The target was bovine interleukin-2.

Target sequence: APTSSSTGNTMKEVKSLLLDLQLLLEKVKNPENLKLSRMHTFDFYVPKVNATELKHLKCLLEELKLLEEVLNLAPSKNLNPREIKDSMDNIKRIVLELQGSETRFTCEYDDATVNAVEFLNKWITFCQSIYSTMT

Starting nanobody, numbered sequentially along its chain: QGQLVESGGGLVQPGGSLRLSCADAGSISSTRYEAWYRQAPGKERELVARIHIKGGAQYADFVKGRFTISRDNAKSTLYLQMNSLKPEDTAMYYCARFAFEDSDWDAYWGQGTRVTVSA

In silico complex, binder last:
């Protein structure tokens, strides 16, 4: 486990990531984004995650480019391509900070895939679980 | 890495077939995904198909089994076999490569090849 000051920064970053994912989920679920059928046409791989460990966040990064492209299929006034890119960049920055120097982890994915809404919910739940272990 | 170059587009009647190719001379060891996108005039670019480094291929719902994405590693070439083409498939088709290296990822895009499906 991280030291107390490292734990505090880690908790802030996990919370920030959670909030970013929740914002994206709300945009994807918004009925005014009438391209929802296109958001549901591509499926995402989700990792086999048996333990709540920060290293698994790498697997989010590996699917993040697809998420960016799927979100661009349904732009709105409140989530345009620039805002989508900024959100993706921010998520990448946070995950890289949380991972630290360990980069040898290889993601294992389920054979089954999920849509964008399920993908975001899976990672939100994962972040919530990590956050709860730190409190 | 090098430039991705698409080819194989053209004019075809409804129900016809085309095979798109995307060639690259560079190394691809850090590639996680390769994909085909399309953009019709006046519309946003949309993902058509992707092939995952772990082996799976995925397709947009509108494909409905008509297209097949594949890769020939010996030729360093990504393909999109397009069968049963419809007028709504008319678009510029782009290949893309997504690489994750040095804790970062890059996207590489081709210039596109035009597909026109007209009666």
């Amino acid at each position: 486990a991280p030291t107390s000051s490292s734990t505090g920064n880690t908790m802030k970053e996990v919370k920030s990531l959670l909030l970013d994912l929740q914002l994206l989920l709300e945009k994807v679920k918004n009925p005014e984004n009438l391209k929802l059928s296109r958001m549901h046409t591509f499926d995402f791989y989700v990792p086999k995650v048996n333990a709540t460990e920060l290293k698994h966040l790498k697997c989010l990064l590996e699917e993040l480019k697809l998420l960016e492209e799927v979100l661009n299929l349904a732009p709105s006034k409140n989530l345009n391509p620039r805002e989508i890119k900024d959100s993706m960049d921010n998520i990448k920055r946070i995950v890289l900070e949380l991972q630290g120097s360990e980069t040898r982890f290889t993601c294992e994915y389920d054979d089954a895939t999920v849509n964008a809404v399920e993908f975001l919910n899976k990672w939100i739940t994962f972040c919530q679980s990590i956050y709860s272990t730190m409190t | 890495q090098g430039q991705l170059v698409e080819s194989g587009g053209g004019l075809v009647q409804p129900g016809g077939s085309l095979r798109l190719s995307c060639a690259d001379a560079g190394s691809i060891s850090s590639t996680r995904y390769e994909a085909w996108y399309r953009q019709a005039p006046g519309k946003e670019r949309e993902l058509v198909a992707r092939i995952h480094i772990k082996g799976g291929a995925q397709y947009a719902d509108f494909v409905k089994g008509r297209f097949t994405i594949s890769r020939d590693n010996a030729k360093s070439t990504l393909y999109l076999q397009m069968n049963s083409l419809k007028p709504e498939d008319t678009a510029m088709y782009y290949c893309a490569r997504f690489a994750f290296e040095d804790s970062d990822w890059d996207a590489y895009w081709g210039q596109g090849t035009r597909v026109t499906v007209s009666a």

All structures and binding changes described here were predicted by computation, not measured.

The first design, K54L, was predicted to underperform the starting nanobody, which remained the reference. In the binder's CDR2 loop, K54 had rested against the target's Y109. With leucine there, the nanobody could not be placed reliably on the target, so no new contacts were available to explain the loss.

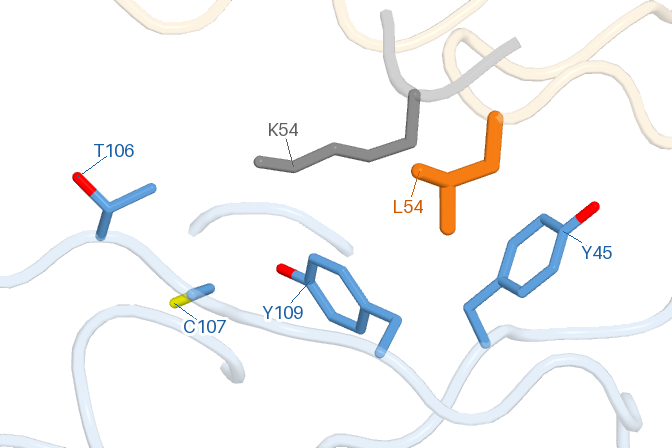
K54L near the target's Y45 and Y109, with the old side chain in gray, the new one in orange and target residues in blue. Throughout, dashed lines are the polar contacts of just the one model drawn; the discussion ignores those that don't recur across predictions.

Carrying S103N, the binder was predicted to bind slightly better, and this design became the reference. Serine and asparagine at this CDR3 position both lay against the target's L96. The larger asparagine may have filled the space a little better, but the contacts showed no clear cause.

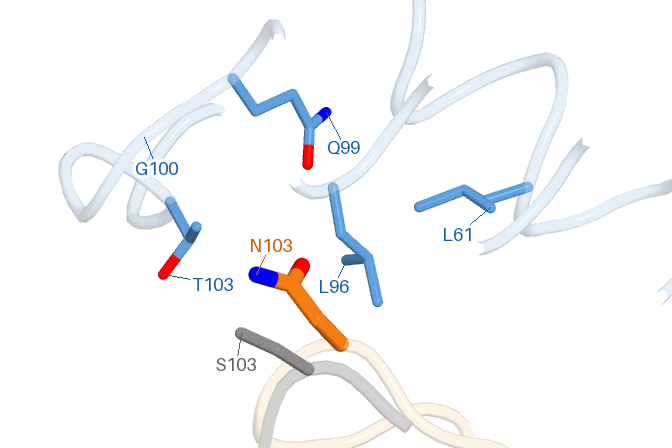
S103N beside the target's L61, L96 and Q99.

With G56S, the nanobody was expected to bind about as tightly as the reference, so the change was not kept. In CDR2, glycine had only grazed the target's Y45, whereas serine packed against it and hydrogen-bonded to the target's D43. Contacts elsewhere were reshuffled, with binder R50 moving its salt bridge from target E63 to E69, and gains and losses may have cancelled.

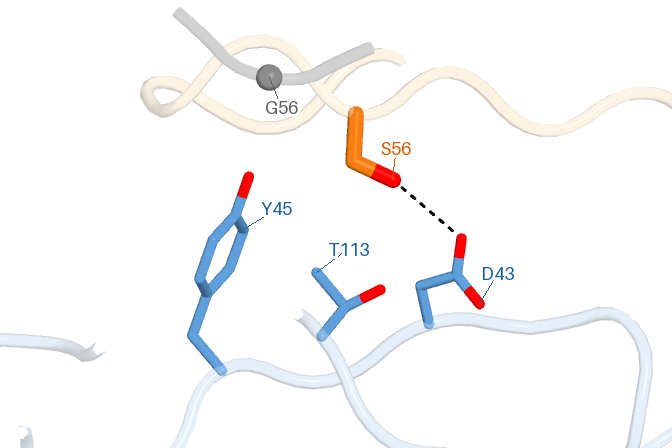
G56S with the target's D43 and Y45.

K54R/W105N made the binder far less potent in predicted binding. In the reference, K54 had packed against target Y109, hydrogen-bonded to its backbone and formed a salt bridge with target D111. W105 in CDR3 had hydrogen-bonded to the backbone of target L61 and lain across E62 and K65 on the same helix. The new design had no dependable binding pose. Losing the broad tryptophan ring was a plausible cause, though the two changes could not be separated.

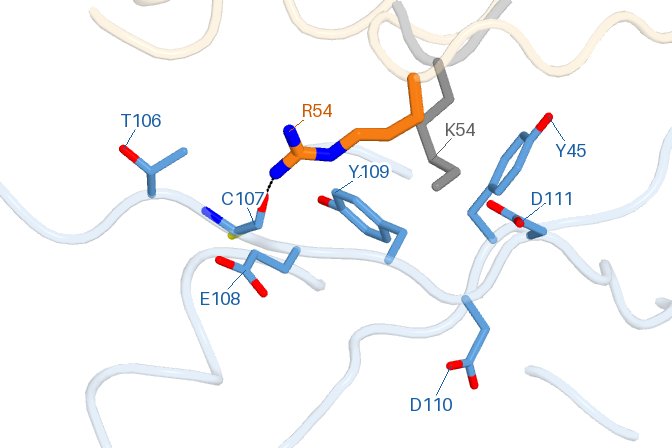
K54R near the target's Y109 and D111.

R50I/G56S outperformed the reference in the predictions, and both changes were carried forward. In CDR2, isoleucine gave up arginine's salt bridge to target E63 but still packed against target L66, while S56 only brushed target Y45. A compact hydrophobic side chain may have suited that leucine better than a long, charged one. Since G56S alone had been neutral, the gain probably came from R50I or from the pairing.

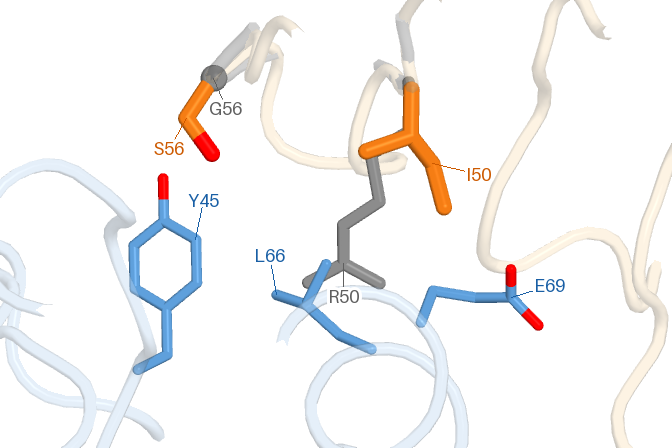
R50I/G56S near the target's Y45, L66 and E69, with the old binder overlaid on the new pose.

Carrying Y33M/K54F/Q58M, the binder was predicted to bind better, and it became the new reference. In CDR1, M33 lost tyrosine's hydrogen bonds to target E63 and the E62 backbone but stayed against L66. In CDR2, F54 touched both Y45 and Y109 of the target, where lysine had by then touched only Y45. M58 kept target F42 and exchanged D43 for L66. More nonpolar packing may have helped, but no single change could take the credit.

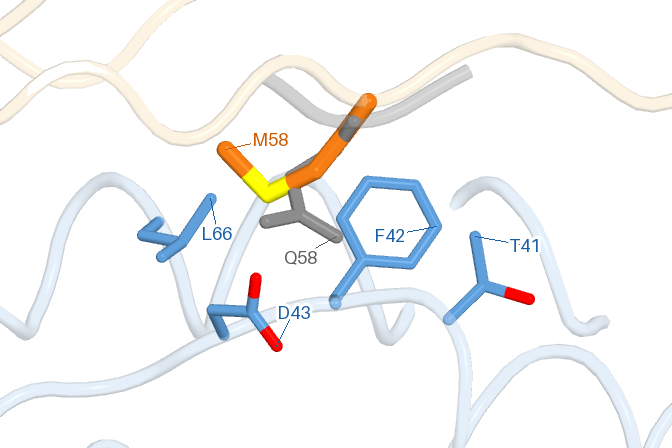
Q58M among the target's F42, D43 and L66.

F100L loosened predicted binding and was dropped. The phenylalanine in CDR3 had spanned the target's K58, L61 and E62, while leucine reached only the latter two. Both side chains are hydrophobic, so the breadth of the ring probably mattered on this stretch of helix.

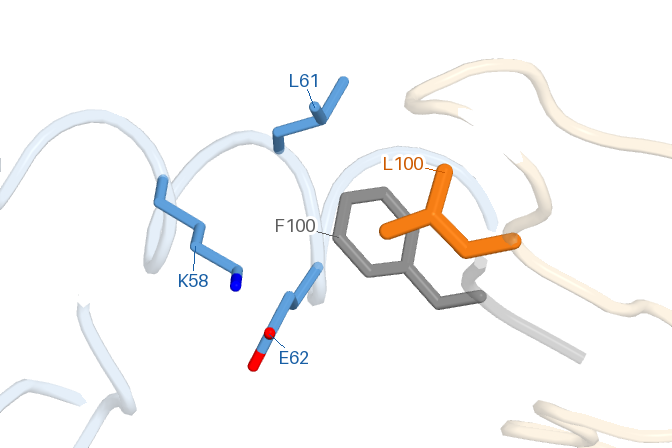
F100L against the target's K58, L61 and E62.

R32F left the nanobody a less potent binder in the model. R32 in CDR1 had formed a salt bridge with the target's E62. Phenylalanine packed against target E62 and K65 but offered the glutamate no opposite charge, which likely made it a poor trade. The reference kept its arginine.

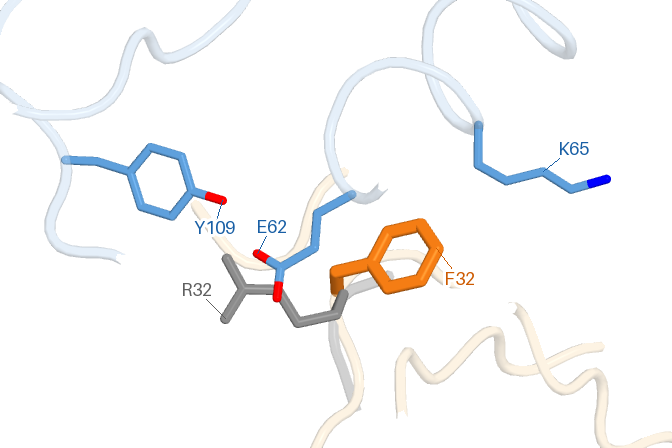
R32F beside the target's E62 and K65.

M33D/F100H was predicted to underperform the reference by a wide margin. M33 had rested on the target's L66, and F100 on its K58, L61 and E62, but no trustworthy pose emerged for their replacements. Both changes put polar groups where nonpolar side chains had packed, and the aspartate may also have been repelled by the target's E62 and E63.

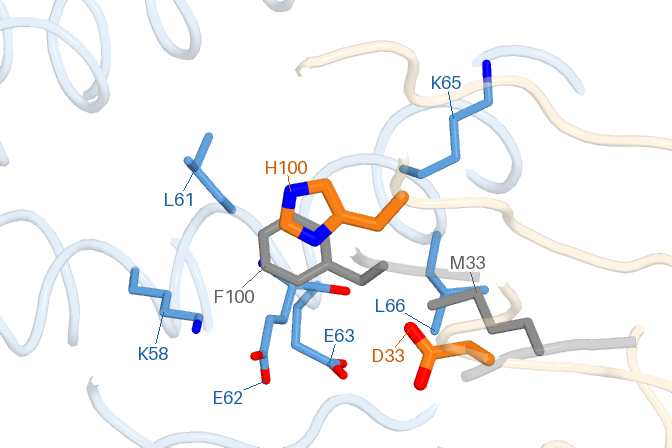
M33D/F100H with the target's L61, E62, E63 and L66.

Carrying R32Y, the binder was expected to bind worse than the reference. Tyrosine packed against the target's E62 and hydrogen-bonded to it, but the salt bridge was gone. Together with R32F, this suggested that the positive charge mattered and that a neutral hydrogen bond could not replace it.

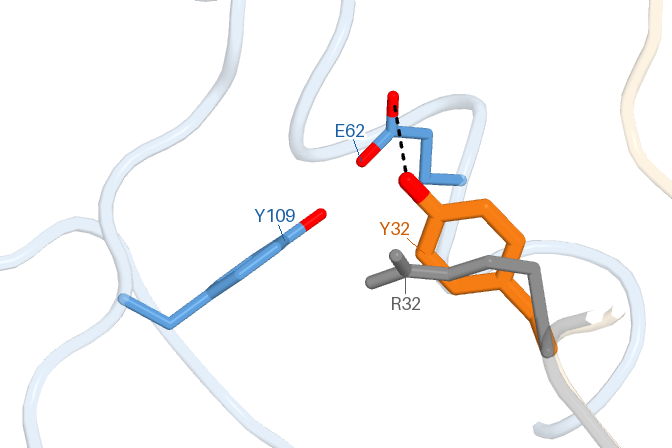
R32Y near the target's E62 and Y109.

With W105Q, the modelled binder held the target more loosely. Glutamine still touched target K65 but lost tryptophan's packing on E62 and its hydrogen bond to the L61 backbone. The salt bridge from binder D104 to target K92 also disappeared, so the large ring may have helped position its neighbors in CDR3.

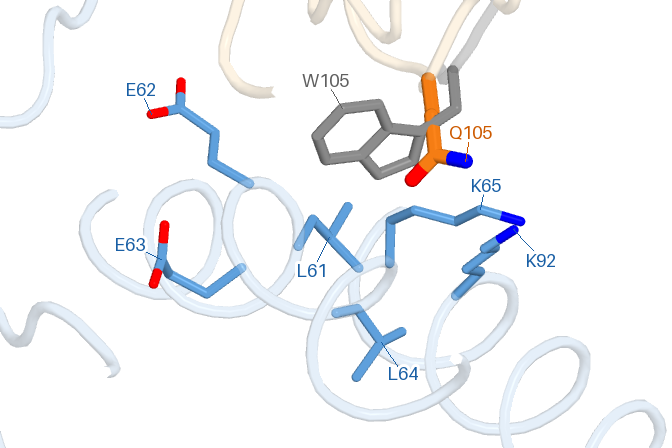
W105Q among the target's L61, E62, K65 and K92.

F100E/N103E sharply reduced predicted binding potency. E100 lost the ring's contacts with target K58 and L61 and brought a negative charge close to target E62. E103 left target L96 and made only glancing contact with K92, which lost its salt bridge to binder D104. Charge repulsion and poorer packing probably both contributed, although neither change was tested alone.

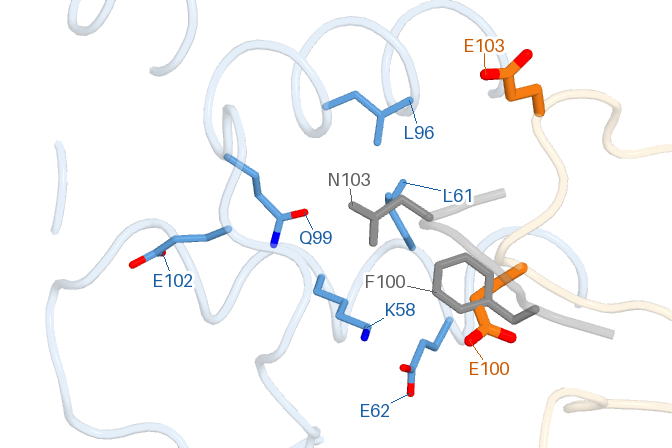
F100E/N103E near the target's K58, L61, E62 and L96.

R32Y/I50R/S56I fell far short of the reference in the predictions. It replaced the residues that had formed a salt bridge with target E62, packed on target L66 and hydrogen-bonded to target D43, and no reliable pose was found. R32Y had already been unfavorable alone and I50R reversed part of an earlier gain, but the share due to S56I was unknown.

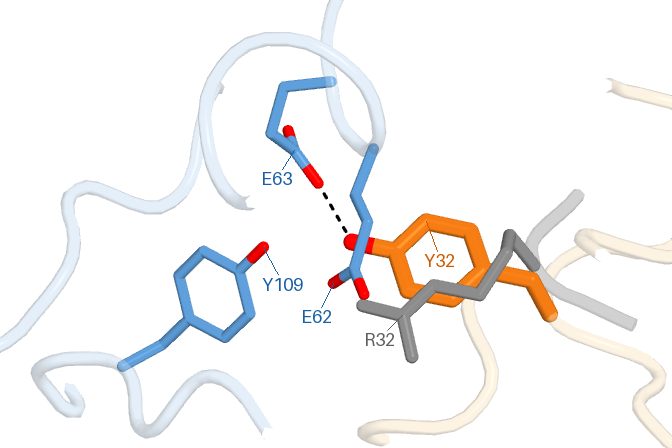
R32Y with the target's E62, E63 and Y109.

Carrying F54W/D102Y, the binder was predicted to bind worse. W54 packed on target Y45 and hydrogen-bonded to it through its own backbone, but lacked phenylalanine's contact with target Y109. Binder S56 also lost hold of target D43. Position 102 in CDR3 made no consistent contact before or after. Tryptophan may have been too bulky here, though an indirect effect of D102Y could not be excluded.

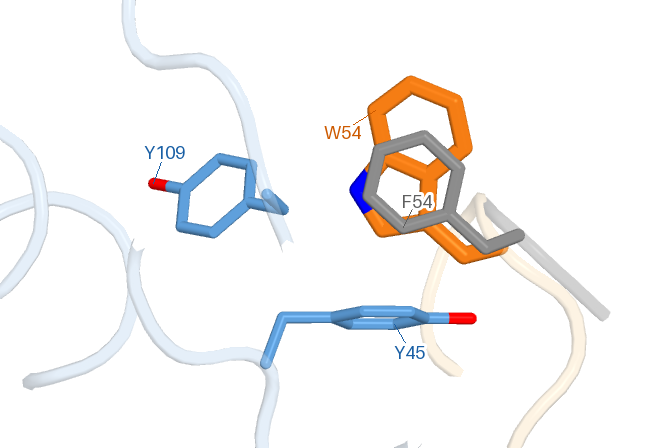
F54W beside the target's Y45 and Y109.

With M33K/F100K/W105M, computed binding was far looser. The three original side chains had together covered the target's K58, L61, E62, K65 and L66, and without them the nanobody found no convincing placement. Lost packing was a likely cause, and the new lysines may also have been repelled by the target's own K58 and K65.

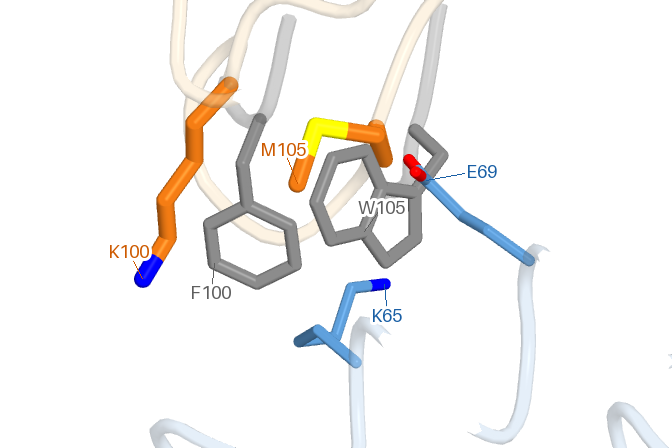
W105M and F100K near the target's K65 and E69, with the old binder overlaid on the new pose.

F100H on its own rendered the binder less potent in predicted binding. Of phenylalanine's target partners, histidine kept only L61. The whole nanobody shifted, forming framework salt bridges to target E69 and R38 while losing CDR2 contacts with target E63, Y45 and D43. A smaller, more polar ring apparently could not stand in for phenylalanine.

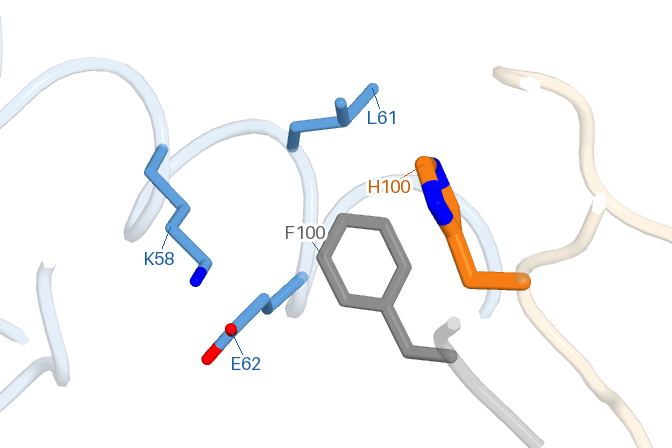
F100H with the target's K58, L61 and E62.

M58N was predicted to outperform the reference and took its place. Asparagine let go of target L66 but stayed against F42 and hydrogen-bonded to the backbone of target D43, as the original glutamine had. Binder L47 also regained contact with target F42, and S56 settled against target Y45. A short amide seemed well suited to this target loop, which offered both a ring to lean on and a backbone to bond with.

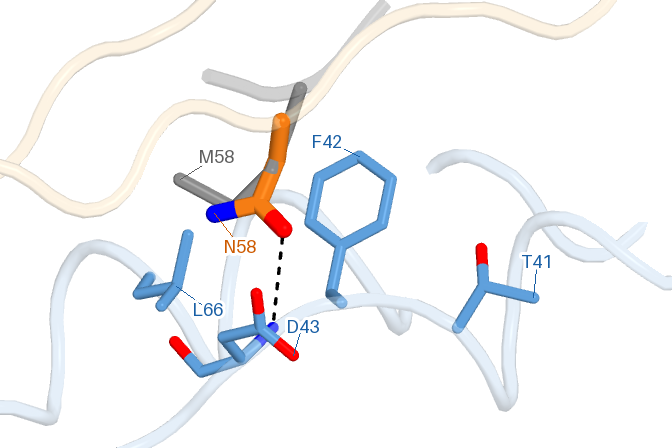
M58N among the target's F42, D43 and L66.

Carrying M33Y/D106Y, the binder was expected to bind worse, and neither change was kept. M33 in the reference had packed against the target's E63, K65 and L66. Tyrosine kept the latter two and hydrogen-bonded to E63, but binder H52 lost its packing on that glutamate and F100 lost target K58. Position 106 in CDR3 had no lasting contact in either form. The larger tyrosine may have displaced its neighbors, although D106Y could also have contributed.

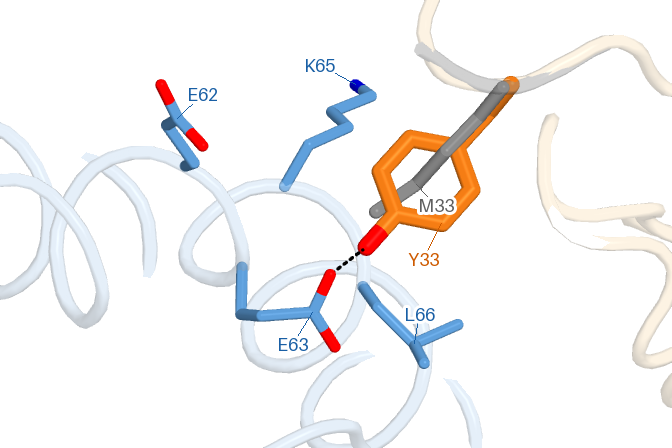
M33Y beside the target's E63, K65 and L66.

The best design overall was the one produced by M58N, which differed from the start by Y33M/R50I/K54F/G56S/Q58N/S103N. It was predicted to bind far better than the starting nanobody, with moderate confidence in the modelled interface.

Final sequence: QGQLVESGGGLVQPGGSLRLSCADAGSISSTRMEAWYRQAPGKERELVAIIHIFGSANYADFVKGRFTISRDNAKSTLYLQMNSLKPEDTAMYYCARFAFEDNDWDAYWGQGTRVTVSA

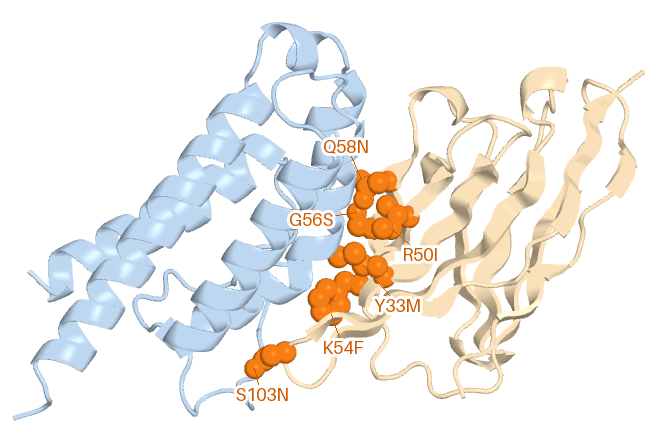
The final complex, with the target in pale blue, the binder in pale orange and side chains that differ from the start as orange spheres.

Along the target helix from K58 to L66, the predictions favored broad packing with one well-placed charge. The clearest evidence came from single changes to the binder: arginine at 32, paired with target E62, beat neutral aromatics, phenylalanine at 100 beat leucine and histidine, and tryptophan at 105 beat glutamine. Nonpolar M33 and I50 appeared to suit target L66, though both arrived alongside other changes. Asparagine at 103 gave a slight edge, next to the salt bridge from binder D104 to target K92.

On the target's loops, the predictions favored asparagine over methionine at binder position 58, where it met target F42 and the D43 backbone. The best design also placed F54 against target Y45 and Y109 and S56 beside target D43, though neither was shown to help alone. They disfavored leucine at 54, smaller side chains at 100 and 105, and combinations that put charges at 33 or 100, where uncharged side chains had packed against the helix.